Side-chain choices for an antibody Fv against a Dictyostelium cap methyltransferase

The target was cap-specific mRNA (nucleoside-2'-O-)-methyltransferase 1 from Dictyostelium discoideum, possibly just one domain of it. The site combined a largely hydrophobic helical surface with neighbouring loops rich in polar and charged residues.

Target sequence: IFINRAAVKMANIDKLADLLTPIIPVPGKPRDFIYFGDVCAGPGGFTEYVYWKKTRGGKIKGEEGLDLDDVVKGFGFTIKGQCDWNVEKFSKQIPIHNFVKEYGLDDTGNILKSENIRDFSSKVFYNTNGFGLQLFLADGGINTDGKESLQELMLQQLILCQILTMFETIGRGGNFVCKIFDTFTPFTIGLLYLVYQHFQSFSIVKPFTSRPLNSERYIICKNFL

Starting Fv: VH: QVQLVQSGAEVKKPGSSVKVSCKASGYDFSDYAMHWVRQAPGQGLEWIGFIIPDFGITAYNQKFKGRATITADKSTSTAYMELSSLRSEDTAVYYCARERQTYRDSYYGMDSWGQGTLVTVSS VL: QIQLTQSPSSLSASVGDRVTITCSASSSISYMYWYQQKPGKAPKAWIYKASSRQSGVPSRFSGSGSGTDYTLTISSLQPEDFATYYCQQSYSTPLTFGGGTKVEIK

Co-folded model of the target and the binder:
Amino acid sequence: IFINRAAVKMANIDKLADLLTPIIPVPGKPRDFIYFGDVCAGPGGFTEYVYWKKTRGGKIKGEEGLDLDDVVKGFGFTIKGQCDWNVEKFSKQIPIHNFVKEYGLDDTGNILKSENIRDFSSKVFYNTNGFGLQLFLADGGINTDGKESLQELMLQQLILCQILTMFETIGRGGNFVCKIFDTFTPFTIGLLYLVYQHFQSFSIVKPFTSRPLNSERYIICKNFL
Amino acid sequence: QVQLVQSGAEVKKPGSSVKVSCKASGYDFSDYAMHWVRQAPGQGLEWIGFIIPDFGITAYNQKFKGRATITADKSTSTAYMELSSLRSEDTAVYYCARERQTYRDSYYGMDSWGQGTLVTVSS
Amino acid sequence: QIQLTQSPSSLSASVGDRVTITCSASSSISYMYWYQQKPGKAPKAWIYKASSRQSGVPSRFSGSGSGTDYTLTISSLQPEDFATYYCQQSYSTPLTFGGGTKVEIK
Repeated sequence: IFINRAAVKMANIDKLADLLTPIIPVPGKPRDFIYFGDVCAGPGGFTEYVYWKKTRGGKIKGEEGLDLDDVVKGFGFTIKGQCDWNVEKFSKQIPIHNFVKEYGLDDTGNILKSENIRDFSSKVFYNTNGFGLQLFLADGGINTDGKESLQELMLQQLILCQILTMFETIGRGGNFVCKIFDTFTPFTIGLLYLVYQHFQSFSIVKPFTSRPLNSERYIICKNFL
Repeated sequence: QVQLVQSGAEVKKPGSSVKVSCKASGYDFSDYAMHWVRQAPGQGLEWIGFIIPDFGITAYNQKFKGRATITADKSTSTAYMELSSLRSEDTAVYYCARERQTYRDSYYGMDSWGQGTLVTVSS
Repeated sequence: QIQLTQSPSSLSASVGDRVTITCSASSSISYMYWYQQKPGKAPKAWIYKASSRQSGVPSRFSGSGSGTDYTLTISSLQPEDFATYYCQQSYSTPLTFGGGTKVEIK
């Protein structure tokens, strides 16, 4: 069904945590509708999963006259180029025509720039009528090829920027999933504690499909207070 | 065109401080880290540290931690390096050098350098 | 801290000669980086990721190596190639440079 390992990873996380049923419904939308954000996650495996799940593998297309805008709407933000969105490789059964790709004020998709975060946040605020997102996904990684000495510092910056973007866009009751690594600096622990304080539940998992020697972990935060 | 223009040469007494500036133009200052590297007369290159201007994130060579302070002013596209408690061994040319900072690019080196600032420490 | 040992520290060669500069790291790194510096000037980025030339670098320059042992080769030395060449690693903090190799034209 999925051609992307990240989509399978997201399926496992969702099976554990039940991320796609909104705790607080969006006014004016059907009960199970969600807005979601997916940052730093090109080519788009998490987005593929969310659309697949919400559209029942695409089976709702044309069923009962349902409009995709009454089922799910996603806002994507990732760096342009090699790690850009590649929605053309998604399964053709999955309707995705309402997915919004954003690249920030300077059109680079670089989340490390504060102006790009503000631009993305403003567009989400406008397009959700101020309700914000019911699910925020952050699967960012750093290309450290040739700059391994900077990995810890750059990961701290990336995690900070993803969390900041989440706080600027998530709505009450929203769920948050973010990739982290098992190198816990005092800075990163402080950020995780801050996130912990703003959600009803907080957990850290290693997805079943992750490679055993991979340091990646995911925080799963439910019900933004 | 990319330019990094540094402040002029300085003569300092031991125990004092120096602050060297590096004004960037011709590119988006926020896309690049700014490194500081020094070269004592007739000697090789020594890395001092760097700053990522957005959010002010820094790292330092431990040799200089406690004496070196690297800052940036995004509004003027200018980076600064301050070295305190100067000694004669700190006599060197101080360079700023930029490095592209995106989370998707591999390291391509310090691709543009300032002209250098001679700091002479003598009694 | 990763120490980079360049060899030789200086050399003299004739125009047209093949010149090889070595750089050894005290422990394995992902890539070596090379800079050219002419007297009185700032360094210039020259080779990145061990073997890739920076824009404007003549094809007579090549880099190779892996692990701890890296080389910079000038296939046919030209008068404009006299300079000091530095290797550099960014694998481990602090970033370090080799001691340099001064290339002089006879």

The structures and the changes in binding all came from computational prediction, and none was measured at the bench. Numbering runs sequentially along each chain, without an antibody scheme. Binder residues are marked heavy or light, and the parent sequence means the best design at that point.

1. Heavy Q101M, in CDR-H3, was predicted to impair binding. The original glutamine only grazed target Met154, and the methionine variant could not be placed reliably, so no new contacts were available to explain the result. The parent sequence kept glutamine.

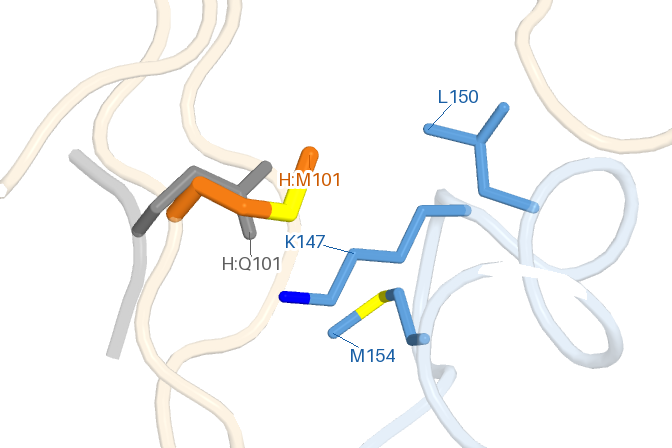
Heavy Q101M, with the old side chain in gray, the new one in orange, and target Lys147, Leu150 and Met154 in blue. Each close-up shows one of several predicted models, with close polar atoms joined by dashes; the description keeps to bonds found in a majority of the models.

2. With light Y91R, in CDR-L3, predicted affinity was far lower. The tyrosine had rested against target Glu148 while its backbone hydrogen-bonded to that of target Ser149. Arginine might seem a natural partner for glutamate, but this variant had no dependable binding pose. The ring may have helped hold the backbone pairing in place, and it was retained.

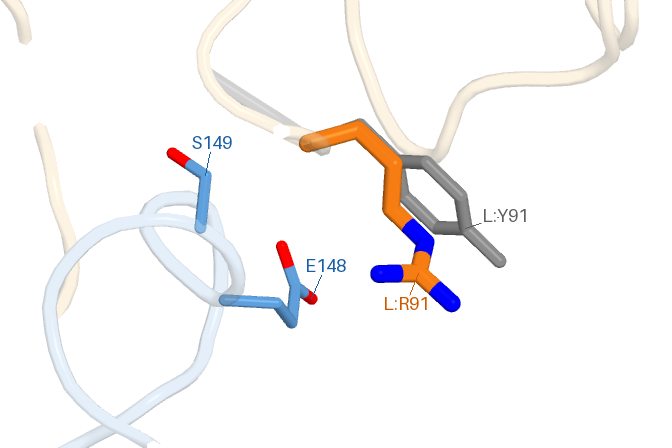
Light Y91R near target Glu148 and Ser149, with the old binder laid onto the new pose.

3. Heavy Q101W was expected to enhance affinity greatly. Where glutamine had hardly reached the target, tryptophan packed against target Leu150 and Met154 and hydrogen-bonded to target Gln157. An indole offers a broad, rigid face plus an NH donor, a combination that both glutamine and methionine lack and that probably suited this patch. Nearby, heavy Tyr103 gained contact with target Ile111 and heavy Arg104 with target Cys83, although the light chain gave up some contact. This variant became the parent sequence.

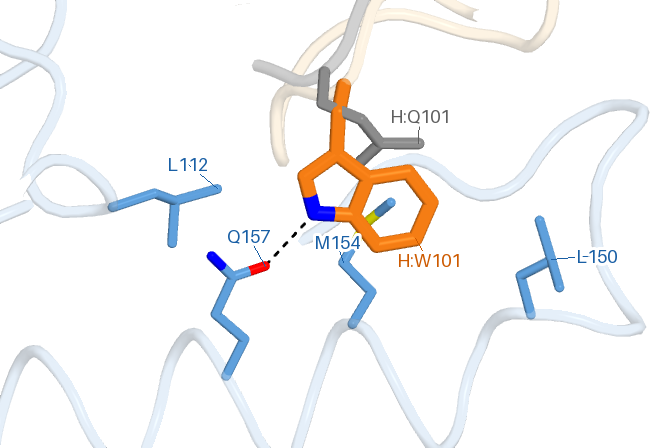
Heavy Q101W with target Leu112, Leu150, Met154 and Gln157.

4. Light Y33F, in CDR-L1, was predicted to destabilize the complex severely. The tyrosine had lain against target Gly146, and without its hydroxyl the pose became uncertain. No hydrogen bond to the target had been seen for that hydroxyl, so the contacts left the size of the loss unexplained. The mutation was dropped.

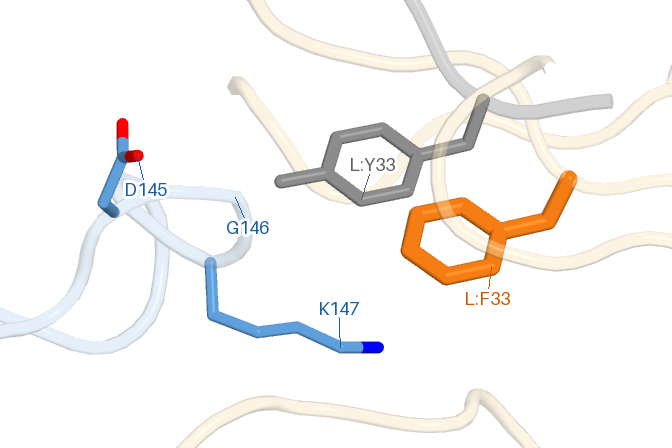
Light Y33F beside target Asp145, Gly146 and Lys147.

5. The heavy I57V variant, altered in CDR-H2, was predicted to bind worse. Isoleucine had brushed target Leu153 and Gln157. Valine packed against the leucine but no longer reached the glutamine, while heavy Phe55 lost contact with target Leu160 and heavy Lys74 lost a salt bridge to target Glu115. A smaller side chain plausibly covered this helix less well, and the parent sequence was unchanged.

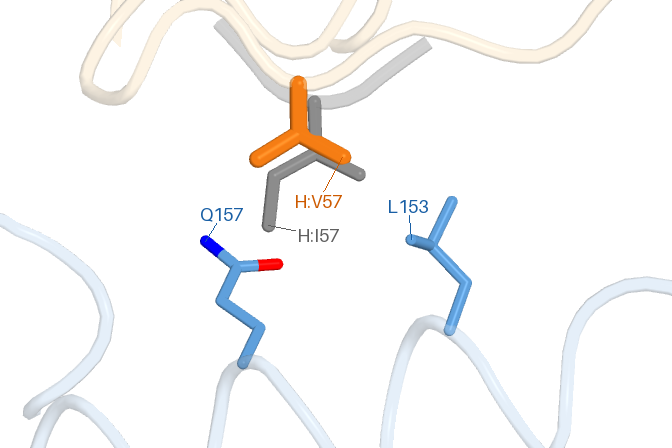
Heavy I57V with target Leu153 and Gln157.

6. Heavy D105Q, in CDR-H3, was expected to reduce affinity sharply. The aspartate's backbone had hydrogen-bonded to target Lys147, whereas glutamine made only glancing contact with target Asn143 and Lys147. Since the lost bond came from the main chain, the short, charged side chain may have acted indirectly by shaping the loop. Aspartate stayed.

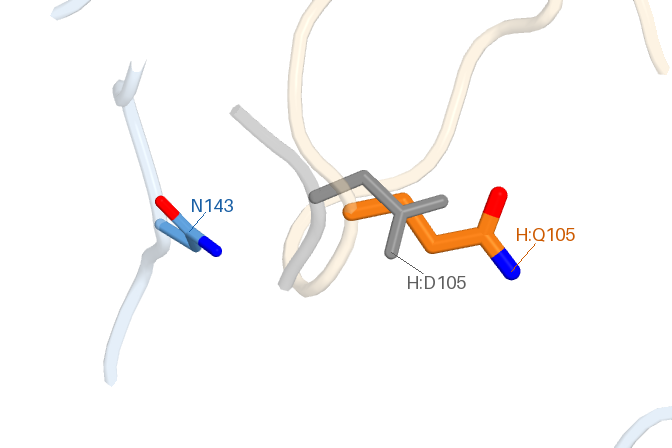
Heavy D105Q next to target Asn143.

7. Heavy I57F was predicted to improve binding. In place of isoleucine's marginal contacts, the ring packed against target Leu153, Gln157, Leu160 and Phe187. Together with the valine result, this suggested a hydrophobic surface that shorter side chains could not fully reach. The mutation joined heavy Q101W in the parent sequence.

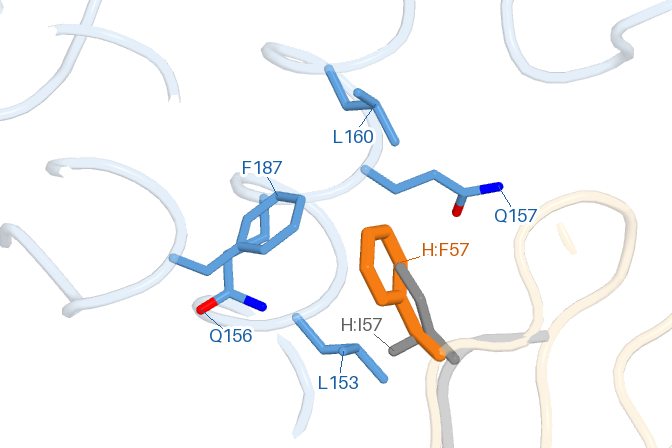
Heavy I57F with target Leu153, Gln156, Gln157, Leu160 and Phe187.

8. Predicted affinity was much lower after heavy S106N, in CDR-H3. Serine had sat against target Asp145, and asparagine traded that contact for a hydrogen bond to target Asn143. Despite added packing elsewhere, heavy Thr102 lost its hydrogen bond to target Lys147, as did heavy Arg104 to target Gly141. The larger side chain probably disturbed the loop's fit, and it was not carried forward.

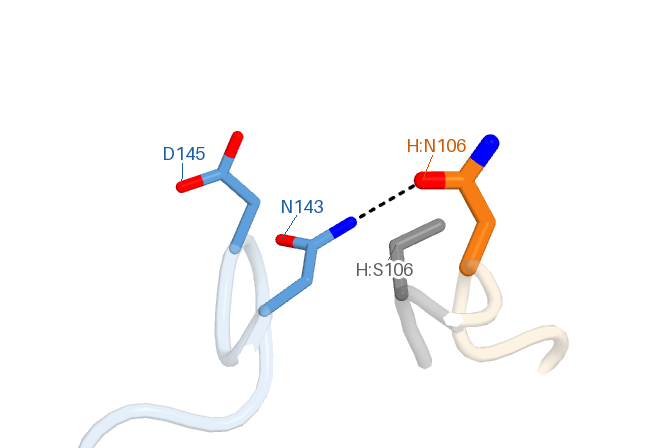
Heavy S106N near target Asn143 and Asp145.

9. Heavy F50W, in CDR-H2, was predicted to impair binding. Both rings contacted target Leu150 and Leu153, so the extra bulk reached no new partner. Other CDR-H2 residues gained contacts, but heavy Tyr103 lost target Leu158, and heavy Arg104 lost hydrogen bonds to the backbone of target Cys40 and Gly141. The indole may have shifted the Fv at the expense of CDR-H3. The parent sequence stood.

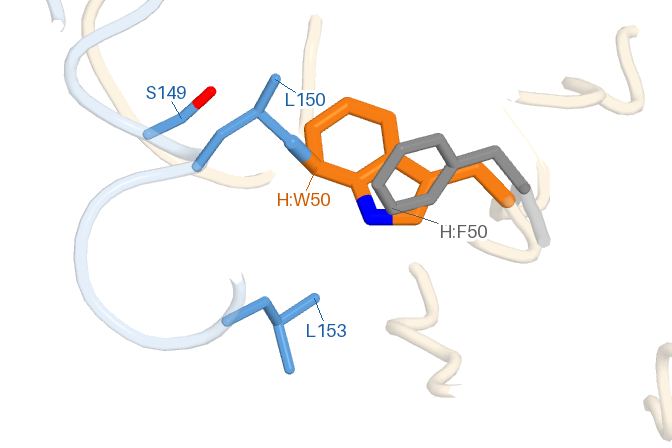
Heavy F50W with target Ser149, Leu150 and Leu153.

10. Heavy F50L left predicted affinity about the same. Like phenylalanine, leucine met target Leu150 and Leu153, which suggested that this hydrophobic contact did not require an aromatic ring. The mutation was not adopted.

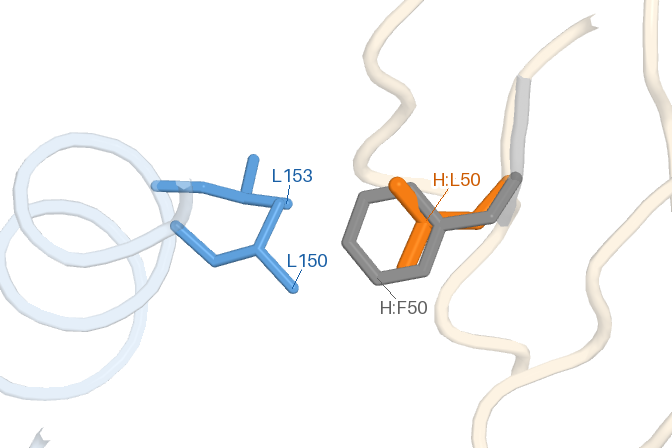
Heavy F50L beside target Leu150 and Leu153.

11. Heavy F50I was predicted to stabilize the complex slightly. Isoleucine kept the contact with target Leu150 and gave up target Leu153. Meanwhile, heavy Phe57 reached target Gln156, and target Asp145 gained a hydrogen bond from light Tyr31 and a salt bridge from light Lys49. The compact, beta-branched side chain perhaps let both chains settle a little better. It entered the parent sequence.

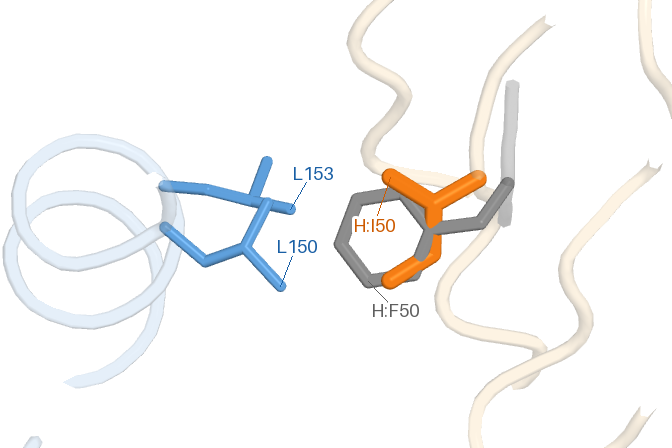
Heavy F50I beside target Leu150 and Leu153.

12. The heavy Y103V variant, altered in CDR-H3, was predicted to bind about as well as the parent sequence. Tyrosine had touched target Cys40, Ile79, Ile111, Leu112, Met154 and Leu158. Of these, valine retained only Ile79 and Leu112, but it preserved the backbone pairing with target Asn143. New hydrogen bonds from heavy Ser30 to target Lys113 and from the heavy Pro53 backbone to target Gln157 may have compensated. Extensive contact evidently did not make the ring indispensable, though tyrosine was kept.

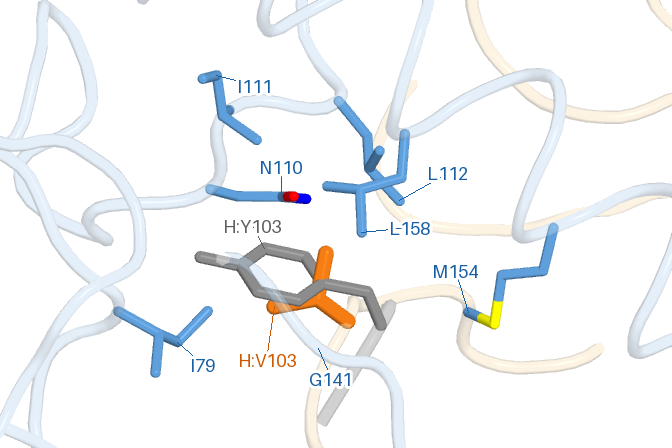
Heavy Y103V among target Ile79, Ile111, Leu112, Met154 and Leu158.

13. Heavy T58Q, in CDR-H2, had no appreciable effect on predicted binding. Both side chains merely skimmed target Leu153, as would fit a peripheral position. Threonine remained.

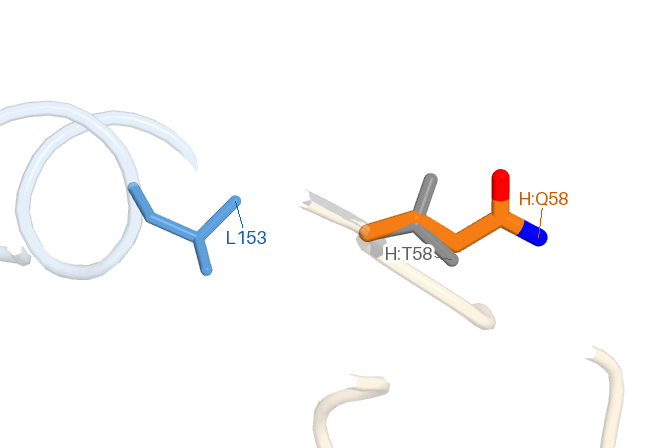
Heavy T58Q near target Leu153.

14. Heavy S106L was expected to reduce affinity slightly. Leucine lost serine's packing against target Asp145 and scarcely reached target Asn143, while neighbouring heavy Tyr107 lost its backbone pairing with target Asp145. As in round 8, a larger residue seemed to fit this polar loop less well, although size alone could not explain why asparagine cost so much more. Serine was retained.

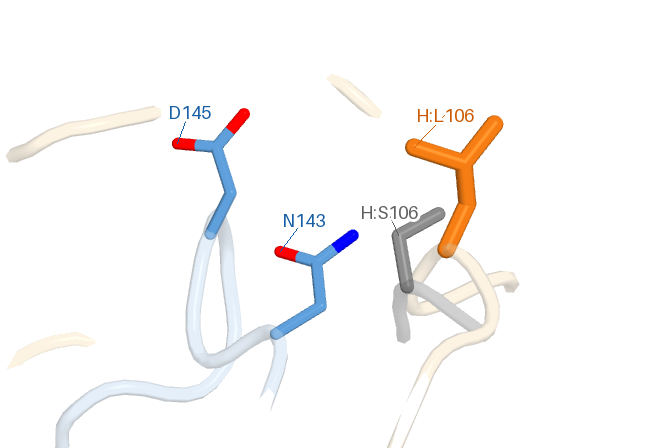
Heavy S106L with target Asn143 and Asp145.

The best design overall came from round 11 and carried heavy F50I, I57F and Q101W. It was predicted to bind far better than the starting Fv, and its interface was modelled with confidence.

Final Fv: VH: QVQLVQSGAEVKKPGSSVKVSCKASGYDFSDYAMHWVRQAPGQGLEWIGIIIPDFGFTAYNQKFKGRATITADKSTSTAYMELSSLRSEDTAVYYCARERWTYRDSYYGMDSWGQGTLVTVSS VL: QIQLTQSPSSLSASVGDRVTITCSASSSISYMYWYQQKPGKAPKAWIYKASSRQSGVPSRFSGSGSGTDYTLTISSLQPEDFATYYCQQSYSTPLTFGGGTKVEIK

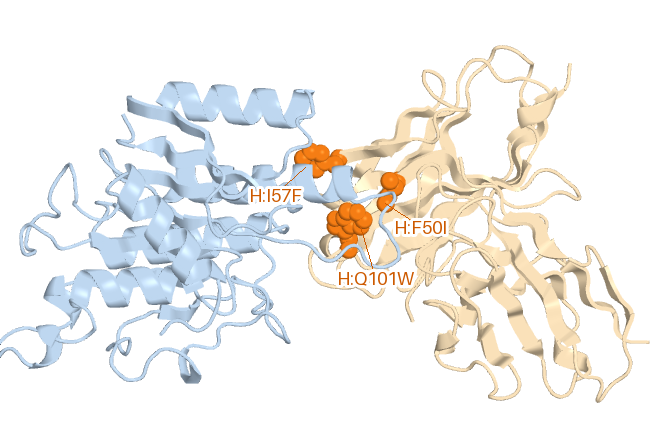
The whole final complex, with the target in pale blue, the binder in pale orange and the side chains that differ from the start as orange spheres.

On and beside the target's helical surface, the predictions favored hydrophobic side chains sized to each position. Tryptophan at heavy 101 gave the largest gain, covering target Leu150 and Met154 while hydrogen-bonding to target Gln157. Phenylalanine at heavy 57 extended the packing alongside heavy Phe55, whereas heavy 50 did marginally best with a compact isoleucine. Methionine at heavy 101, valine at heavy 57 and tryptophan at heavy 50 were the choices to avoid.

Along the target loop from Asn143 to Ser149, the predictions favored keeping what was there: aspartate at heavy 105, a small serine at heavy 106, and tyrosines at light 33 and 91. Backbone hydrogen bonds ran through this region, and even conservative-looking mutations were costly in the models. Heavy 58 and 103 each tolerated the one substitute tried. Overall, the predictions favored filling out the hydrophobic patch while leaving the fit against the polar loop undisturbed.